A proline sits in a surface loop of thiol peroxidase, an atypical 2-Cys peroxiredoxin from Burkholderiales, with glutamines and an arginine nearby. This is the target site for a series of nanobody variants. Every structure and outcome here is a model's prediction, not an experimental finding.

Target sequence: MTRLTLKGTPVYTEGHLPVVGHEAPKFTLTGKDLVDVGLEQFGMQRKLLNIVPSLEMPTCAASLRRFNDHARQTPGTVVLSISHDLPFATQSRIDAAQLDRVVALSLFRSPHFARAYGVDIVSGPLKGLTARAVLVLDGHNRVLHAQLVREITDEPDYALAAAALTRSC

Starting nanobody: EVQLVESGGGLVQPGGSLTLSCAASGSISRDYEMAWYRQAPGKKRELVAGITSGGIPGYMDSVKGRFTISRDNAKNSVYLQMNSLRAEDTAVYYCAAFRIGSPGSLTYWGQGTLVTVSS

In silico complex, binder last:
Amino acid sequence: MTRLTLKGTPVYTEGHLPVVGHEAPKFTLTGKDLVDVGLEQFGMQRKLLNIVPSLEMPTCAASLRRFNDHARQTPGTVVLSISHDLPFATQSRIDAAQLDRVVALSLFRSPHFARAYGVDIVSGPLKGLTARAVLVLDGHNRVLHAQLVREITDEPDYALAAAALTRSC
Amino acid sequence: EVQLVESGGGLVQPGGSLTLSCAASGSISRDYEMAWYRQAPGKKRELVAGITSGGIPGYMDSVKGRFTISRDNAKNSVYLQMNSLRAEDTAVYYCAAFRIGSPGSLTYWGQGTLVTVSS
């Protein structure tokens, strides 16, 4: 178990955050139009995984815009926004904000992802949602950067994530 | 469907220059981001540089300041100007095209062009 906080109150997660230098766990999540989307379908692009409890949380929505803007300046990059939000809700938000580098992926029918990525909240009012995490994967899905956000309402380290998107391996 | 054909590879001395070209068989102007990858002997294929559909270039740290990517949508072509070449730039260079904005985006690959940097 890993101890995090929600506005200072202890929150516990299960699983292990993927380790820099290792291959990221494979997954199949649900994209727009309820189509299954596997990690392998993004090919040799670099992937920024933006894992959040919900895009309805304001700091989560702000992070998505920041990551979209970084990806626009870093060709060969896609942002995968991952939450338990239903595909319909997340796609509507992405369309309204014109986030053209973001692919929304839903966990709603993918029971293994949150533990595999060490983000499964198992205590408190957010039980069943994910913690906040940012990962950057290279074209071979090797982890270049991994951050578990310790206070769930805090924003991630944007500069470290952005630096990982251009780092030669 | 997009078909990509690279050309312009060859043997060059350290410090020299080459221009690689990638010709596409379909329109690449609006829907595709283009990139160059390379694969050195015994290594995995790695991103080198990319260029958005709108012409914004981006470079991996290892090639910044030495390589320039450009695209000519009228000719359906992408170019990689490589200057100040080093032995570690020796690789097969691949052109790639990514369709933007779809889950499970398709990647199209060329067959590659060999660049050898040697004395």

Numbering runs sequentially along each chain, with no antibody scheme. At the start, the binder's Glu33, in CDR1, rests against target Pro75, hydrogen-bonds to the Gly76 backbone and forms a salt bridge with Arg101. The binder's framework meets target Met44, His140, Thr166 and Ser168. Each trial mutates the working design, the best binder so far, and is ranked against it.

Q: How do glycine in place of Glu33 and tyrosine in place of Gly50 affect binding?

A: Predicted binding is about the same, so the working design stays. Gly33 gives up the glutamate's contacts. In CDR2, Gly50 only grazes target Pro75, whereas Tyr50 hydrogen-bonds to target His70 and lies against Tyr158, Ala159 and Ala162. The binder adopts a different pose, whose contacts may offset the loss.

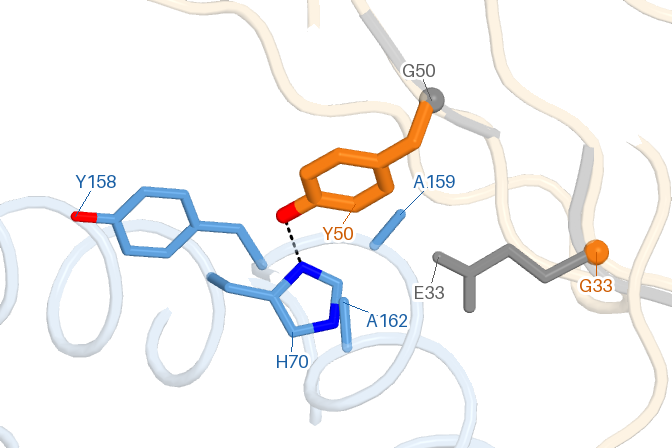
Tyrosine in place of Gly50 and glycine in place of Glu33, with the old binder overlaid on the new pose: old side chains gray, new ones orange, and target His70, Tyr158, Ala159 and Ala162 blue. In every panel, a dashed line is a polar contact in that particular model; a bond that most other predictions lack is treated as absent in the text.

Q: What would you anticipate from asparagine in place of both Glu33 and Phe98?

A: A large predicted decline, with no reliable pose. Asparagine lacks the charge that Glu33 offers target Arg101 and the ring that Phe98, in CDR3, lays against target Gln45. Either loss could matter.

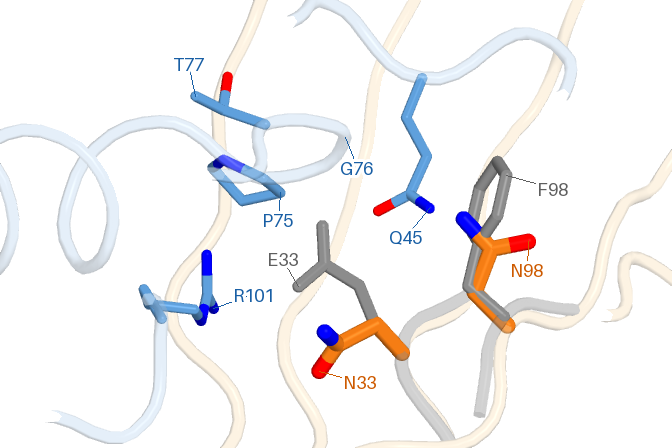
Asparagine in place of Glu33 and Phe98, overlaid on the earlier pose beside target Gln45, Pro75 and Arg101.

Q: Could threonine in place of Ile56 and glutamine in place of Pro57 cost the binder some grip?

A: No, the predicted grip tightens, and both CDR2 mutations are kept. Thr56 settles against target Gln73, which isoleucine only brushes. Gln57, like the proline, stays at the edge of target Pro75. Removing proline may let the loop relax, but neither mutation is tested alone.

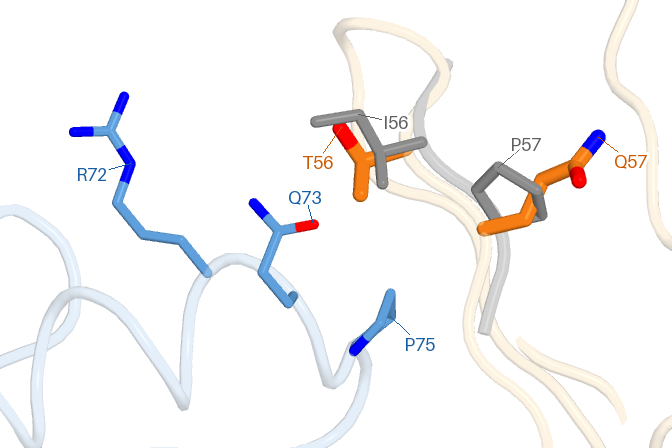
Threonine in place of Ile56 and glutamine in place of Pro57, near target Arg72, Gln73 and Pro75.

Q: Do aspartate in place of Gly58 and phenylalanine in place of Tyr59 make the binder stick better?

A: No, predicted binding is far worse. In CDR2, Asp58 presses on target Pro75, which glycine merely skims, and Phe59 loses a faint touch on target Thr166. The pose shifts: binder Arg45 leaves target Met44, and Thr166 loses its packing with binder Met60 and its backbone bond with Asp61. A side chain at 58 may push the framework out of place.

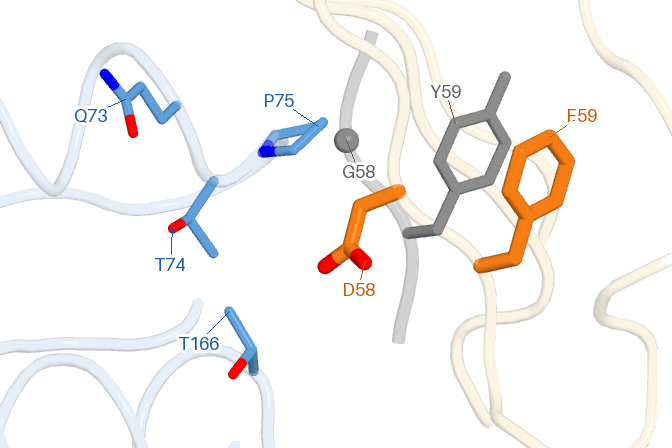
Aspartate in place of Gly58 and phenylalanine in place of Tyr59, near target Gln73, Pro75 and Thr166.

Q: Should I prioritize serine in place of Glu33 with aspartate in place of Gly58?

A: No, computed binding falls steeply, and no dependable pose emerges. Serine cannot supply the salt bridge to target Arg101, and aspartate may crowd target Pro75.

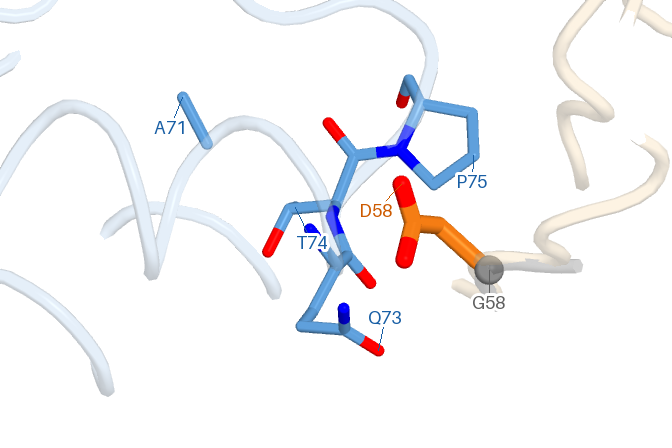
Aspartate in place of Gly58, overlaid on the earlier pose beside target Gln73, Thr74 and Pro75.

Q: How would you characterise methionine in place of Glu33 with lysine in place of Thr56?

A: Strongly unfavorable for predicted binding. Met33 still covers target Pro75 but makes neither the hydrogen bond nor the salt bridge, suggesting that packing alone is insufficient. Lys56 also loses threonine's contact with target Gln73. A new contact between binder Leu47 and target Gly76 does not compensate.

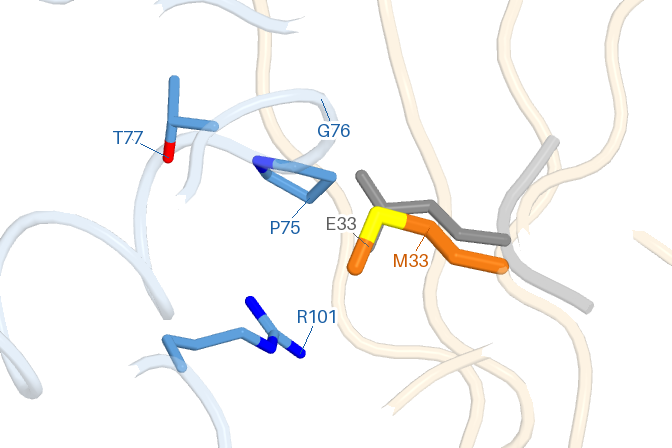
Methionine in place of Glu33, near target Pro75, Gly76 and Arg101.

Q: If you try valine in place of Tyr59 and tyrosine in place of Ser105, what do you expect?

A: Essentially no change in predicted binding, and neither is kept. Position 59 grazes target Thr166 either way. In CDR3, Tyr105 brushes target Gln41, as serine does, and just reaches Phe42. Such marginal contacts may explain the tolerance.

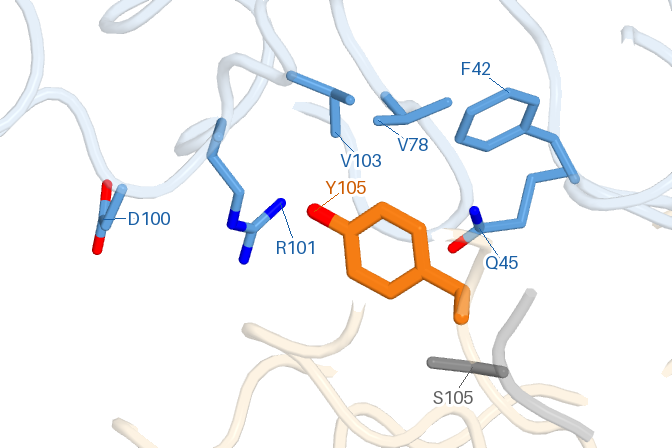
Tyrosine in place of Ser105, with target Phe42, Gln45 and Val78.

Q: Could valine in place of Met34 and methionine in place of Phe98 loosen the grip?

A: No, the modelled grip tightens, and both join the working design. Position 34, in CDR1, has no lasting target contact before or after. Met98 touches target Gln45 and Gly76 more lightly than phenylalanine does, so the contacts do not explain the gain.

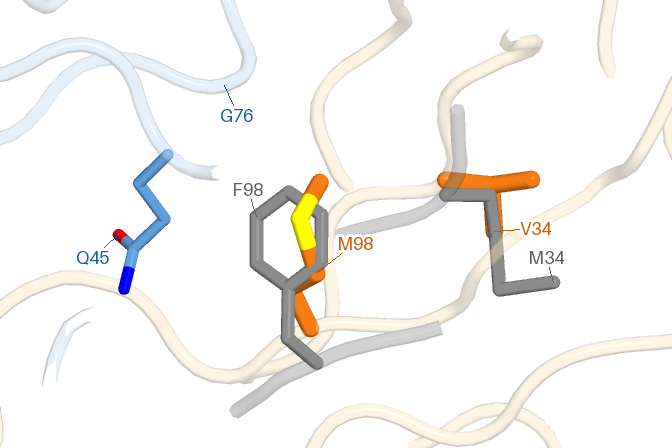
Methionine in place of Phe98 and valine in place of Met34, with target Gln45 and Gly76.

Q: In your view, do alanine in place of Glu33 and glutamate in place of Met98 improve binding?

A: No, they are predicted to make it much worse. Ala33 loses the glutamate's contacts, and Glu98 leans on target Gln45 without replacing the salt bridge. CDR3 gains contacts with target Lys32, Val35 and Gln41, but binder Tyr37 loses its hydrogen bond to the target's Met44 backbone. The position of the negative charge seems to matter.

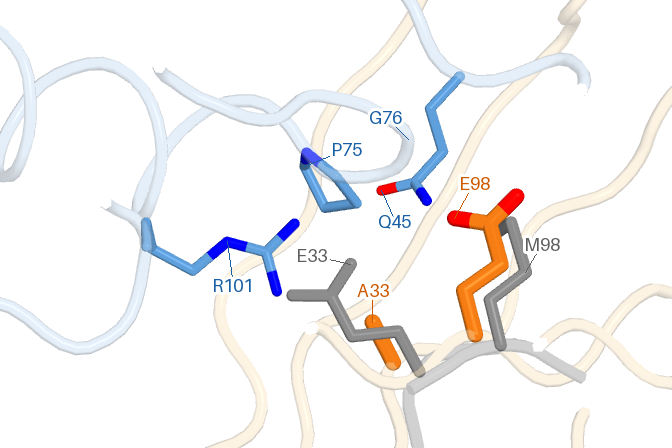
Alanine in place of Glu33 and glutamate in place of Met98, with target Gln45, Pro75 and Arg101.

Q: Does leucine in place of Gly50 with tyrosine in place of Gly58 deserve priority?

A: No, predicted binding drops sharply, and the pose is uncertain. Both glycines skim target Pro75, so bulky replacements probably leave that loop too little room.

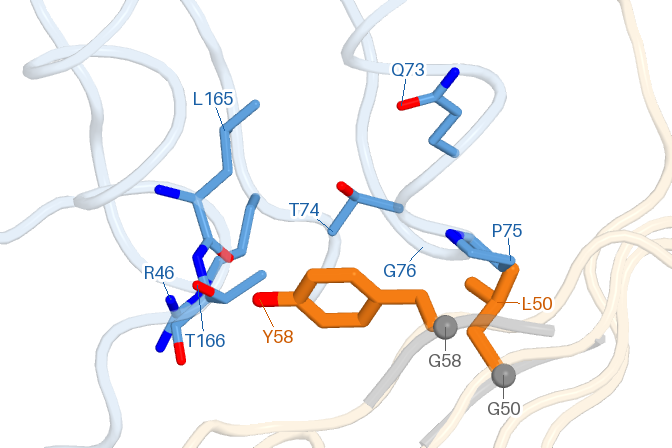
Tyrosine in place of Gly58 and leucine in place of Gly50, overlaid on the earlier pose beside target Gln73, Pro75 and Thr166.

Q: What is the effect of arginine in place of Glu33 with valine in place of Thr56?

A: Modelled binding suffers badly, with no convincing pose. Arginine would set a positive charge opposite target Arg101, plausibly turning attraction into repulsion. Valine replaces a similarly sized threonine that now only brushes target Arg72, Gln73 and Pro75, though its share is unknown.

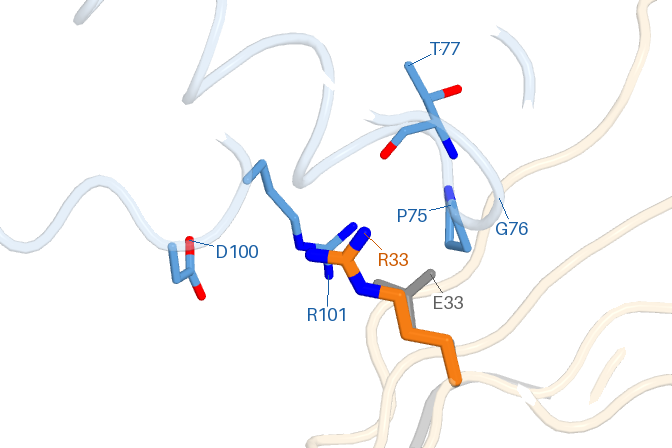
Arginine in place of Glu33, overlaid on the earlier pose beside target Pro75, Asp100 and Arg101.

Q: What do you anticipate from leucine in place of both Gly58 and Ile100?

A: A decline in predicted binding. Leu58 lies against target Thr74, Pro75 and Thr166, while binder Asp61 loses its packing on Thr166. In CDR3, Leu100 keeps isoleucine's contact with target Arg101 but loses Gln45. The added packing appears to come at the expense of existing contacts.

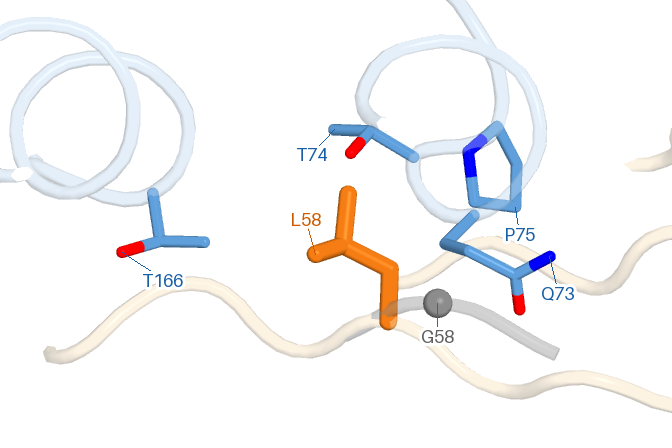
Leucine in place of Gly58, near target Thr74, Pro75 and Thr166.

Q: Could leucine in place of Gly50 and methionine in place of Gly101 cost some grip?

A: Yes, the predicted grip loosens greatly, and the binder cannot be placed reliably. Gly50 borders target Pro75, while Gly101, in CDR3, borders target Val78, Asp100 and Val103. Either spot may lack space for a large side chain.

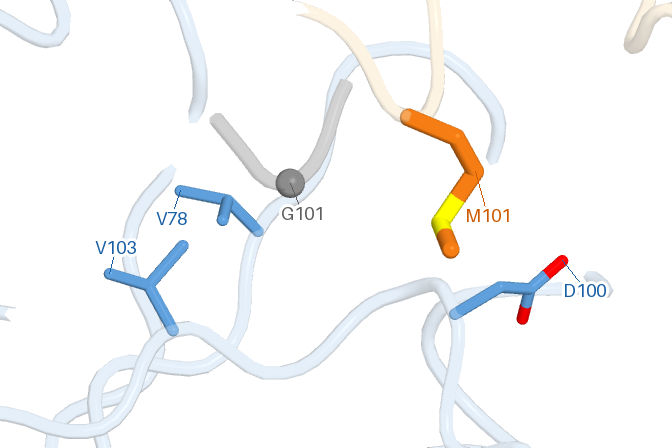
Methionine in place of Gly101, overlaid on the earlier pose beside target Val78, Asp100 and Val103.

Q: Does the binder stick better with isoleucine in place of Thr56 and tryptophan in place of Pro103?

A: Yes, predicted binding improves, and both are carried forward. Ile56, the starting residue, now rests firmly on target Gln73. In CDR3, proline's contact with target Val37 gives way to a hydrogen bond from the Trp103 backbone to target Gln41. Any benefit there may owe more to loop shape than to the aromatic ring.

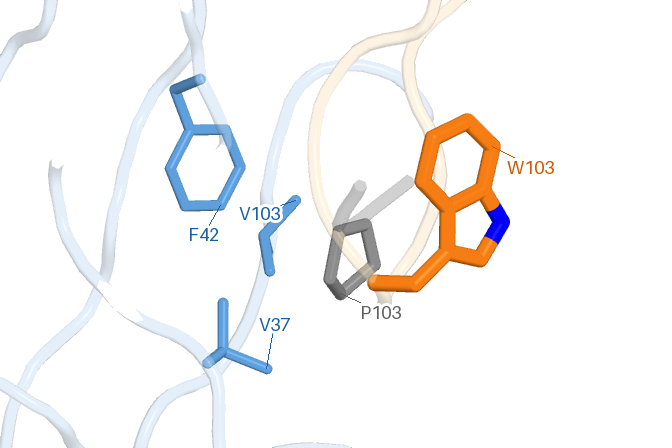
Tryptophan in place of Pro103, with target Val37, Phe42 and Val103.

Q: Should I prioritize leucine in place of Gly58 with histidine in place of Ile100?

A: No, computed binding falls a long way. Leu58 again meets target Thr74, Pro75 and Thr166, while binder Asp61 and Ser62 lose hydrogen bonds to target Thr166 and Ser168, respectively. His100 trades isoleucine's contacts with target Gln45 and Val78 for Arg101. Both mutations may contribute.

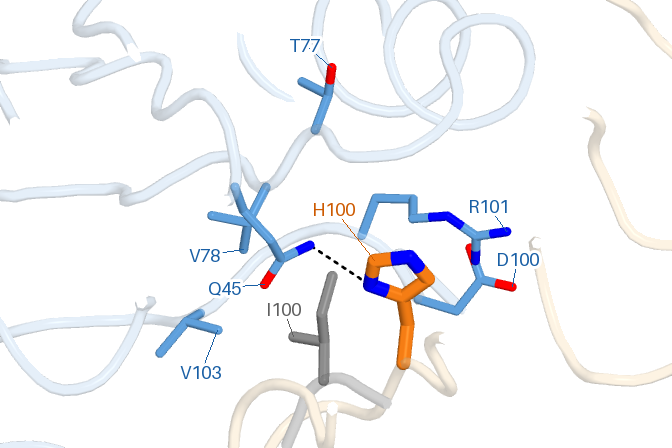
Histidine in place of Ile100, with target Gln45, Val78 and Arg101.

Q: How do tyrosine in place of Met98 and leucine in place of Gly104 affect binding?

A: Unfavorably, by prediction. Tyr98 sits more closely on target Gln45 and Gly76, much as phenylalanine does, hinting that a ring suits this spot less than flexible methionine. Leu104 still grazes target Gln41 but loses Phe42, and may restrict CDR3.

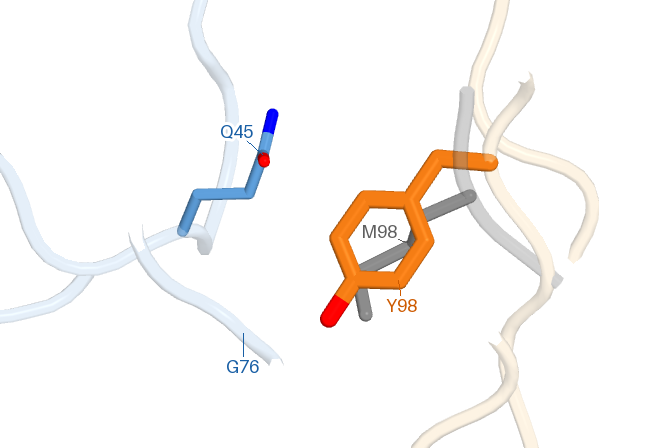
Tyrosine in place of Met98, near target Gln45 and Gly76.

Q: If you try phenylalanine in place of both Glu33 and Ser102, what follows?

A: A large predicted decline, without a trustworthy pose. Phenylalanine cannot reproduce glutamate's polar bonds to target Gly76 and Arg101. In CDR3, it also adds bulk where the small Ser102 meets target Lys32.

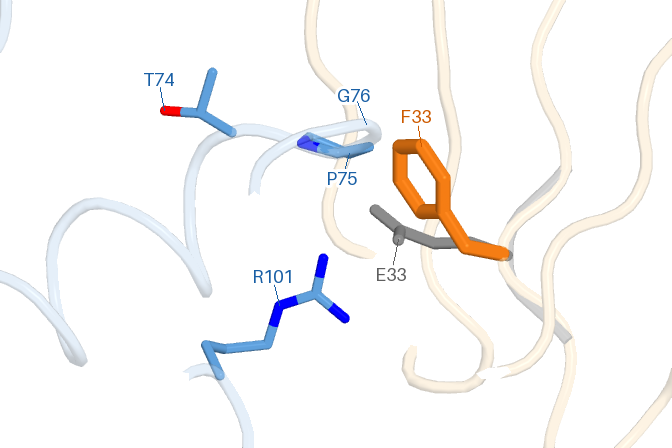
Phenylalanine in place of Glu33, overlaid on the earlier pose beside target Pro75, Gly76 and Arg101.

The best design overall carries Val34, Gln57, Met98 and Trp103, with Ile56 as at the start. Its predicted binding ranks far above the starting design's, and its interface is modelled with confidence.

Final sequence: EVQLVESGGGLVQPGGSLTLSCAASGSISRDYEVAWYRQAPGKKRELVAGITSGGIQGYMDSVKGRFTISRDNAKNSVYLQMNSLRAEDTAVYYCAAMRIGSWGSLTYWGQGTLVTVSS

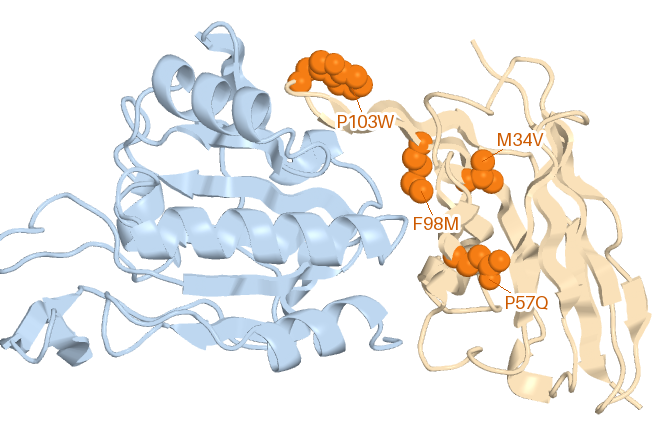
The whole final complex, with the target pale blue, the binder pale orange and side chains that differ from the start as orange spheres.

The predictions favor a binder with glutamate at 33, lying over target Pro75 and bonding to Gly76 and Arg101. Every variant without it ranks far worse, except one that adopts a different pose. They also favor glycine at binder positions 50 and 58, probably to leave room for the proline's loop.

The framework carries much of the remaining interface: aromatic Tyr37 and Trp109 on target Met44, Lys44 and Arg45 at target His140, Met60 on target Thr166, and small, polar Asp61 and Ser62 bonding to target Thr166 and Ser168. In the loops, the favored design sets Ile56 against target Gln73, Ile100 against target Gln45 and Val78, Ser102 against target Lys32, and the backbones of Trp103 and Ser105 at target Gln41. Val34, Gln57, Met98 and Trp103 each arrive with a partner mutation, so their individual worth is unknown. The predictions argue against removing or reversing the charge at 33, adding bulk beside target Pro75, and gaining contacts at the cost of the framework's hydrogen bonds.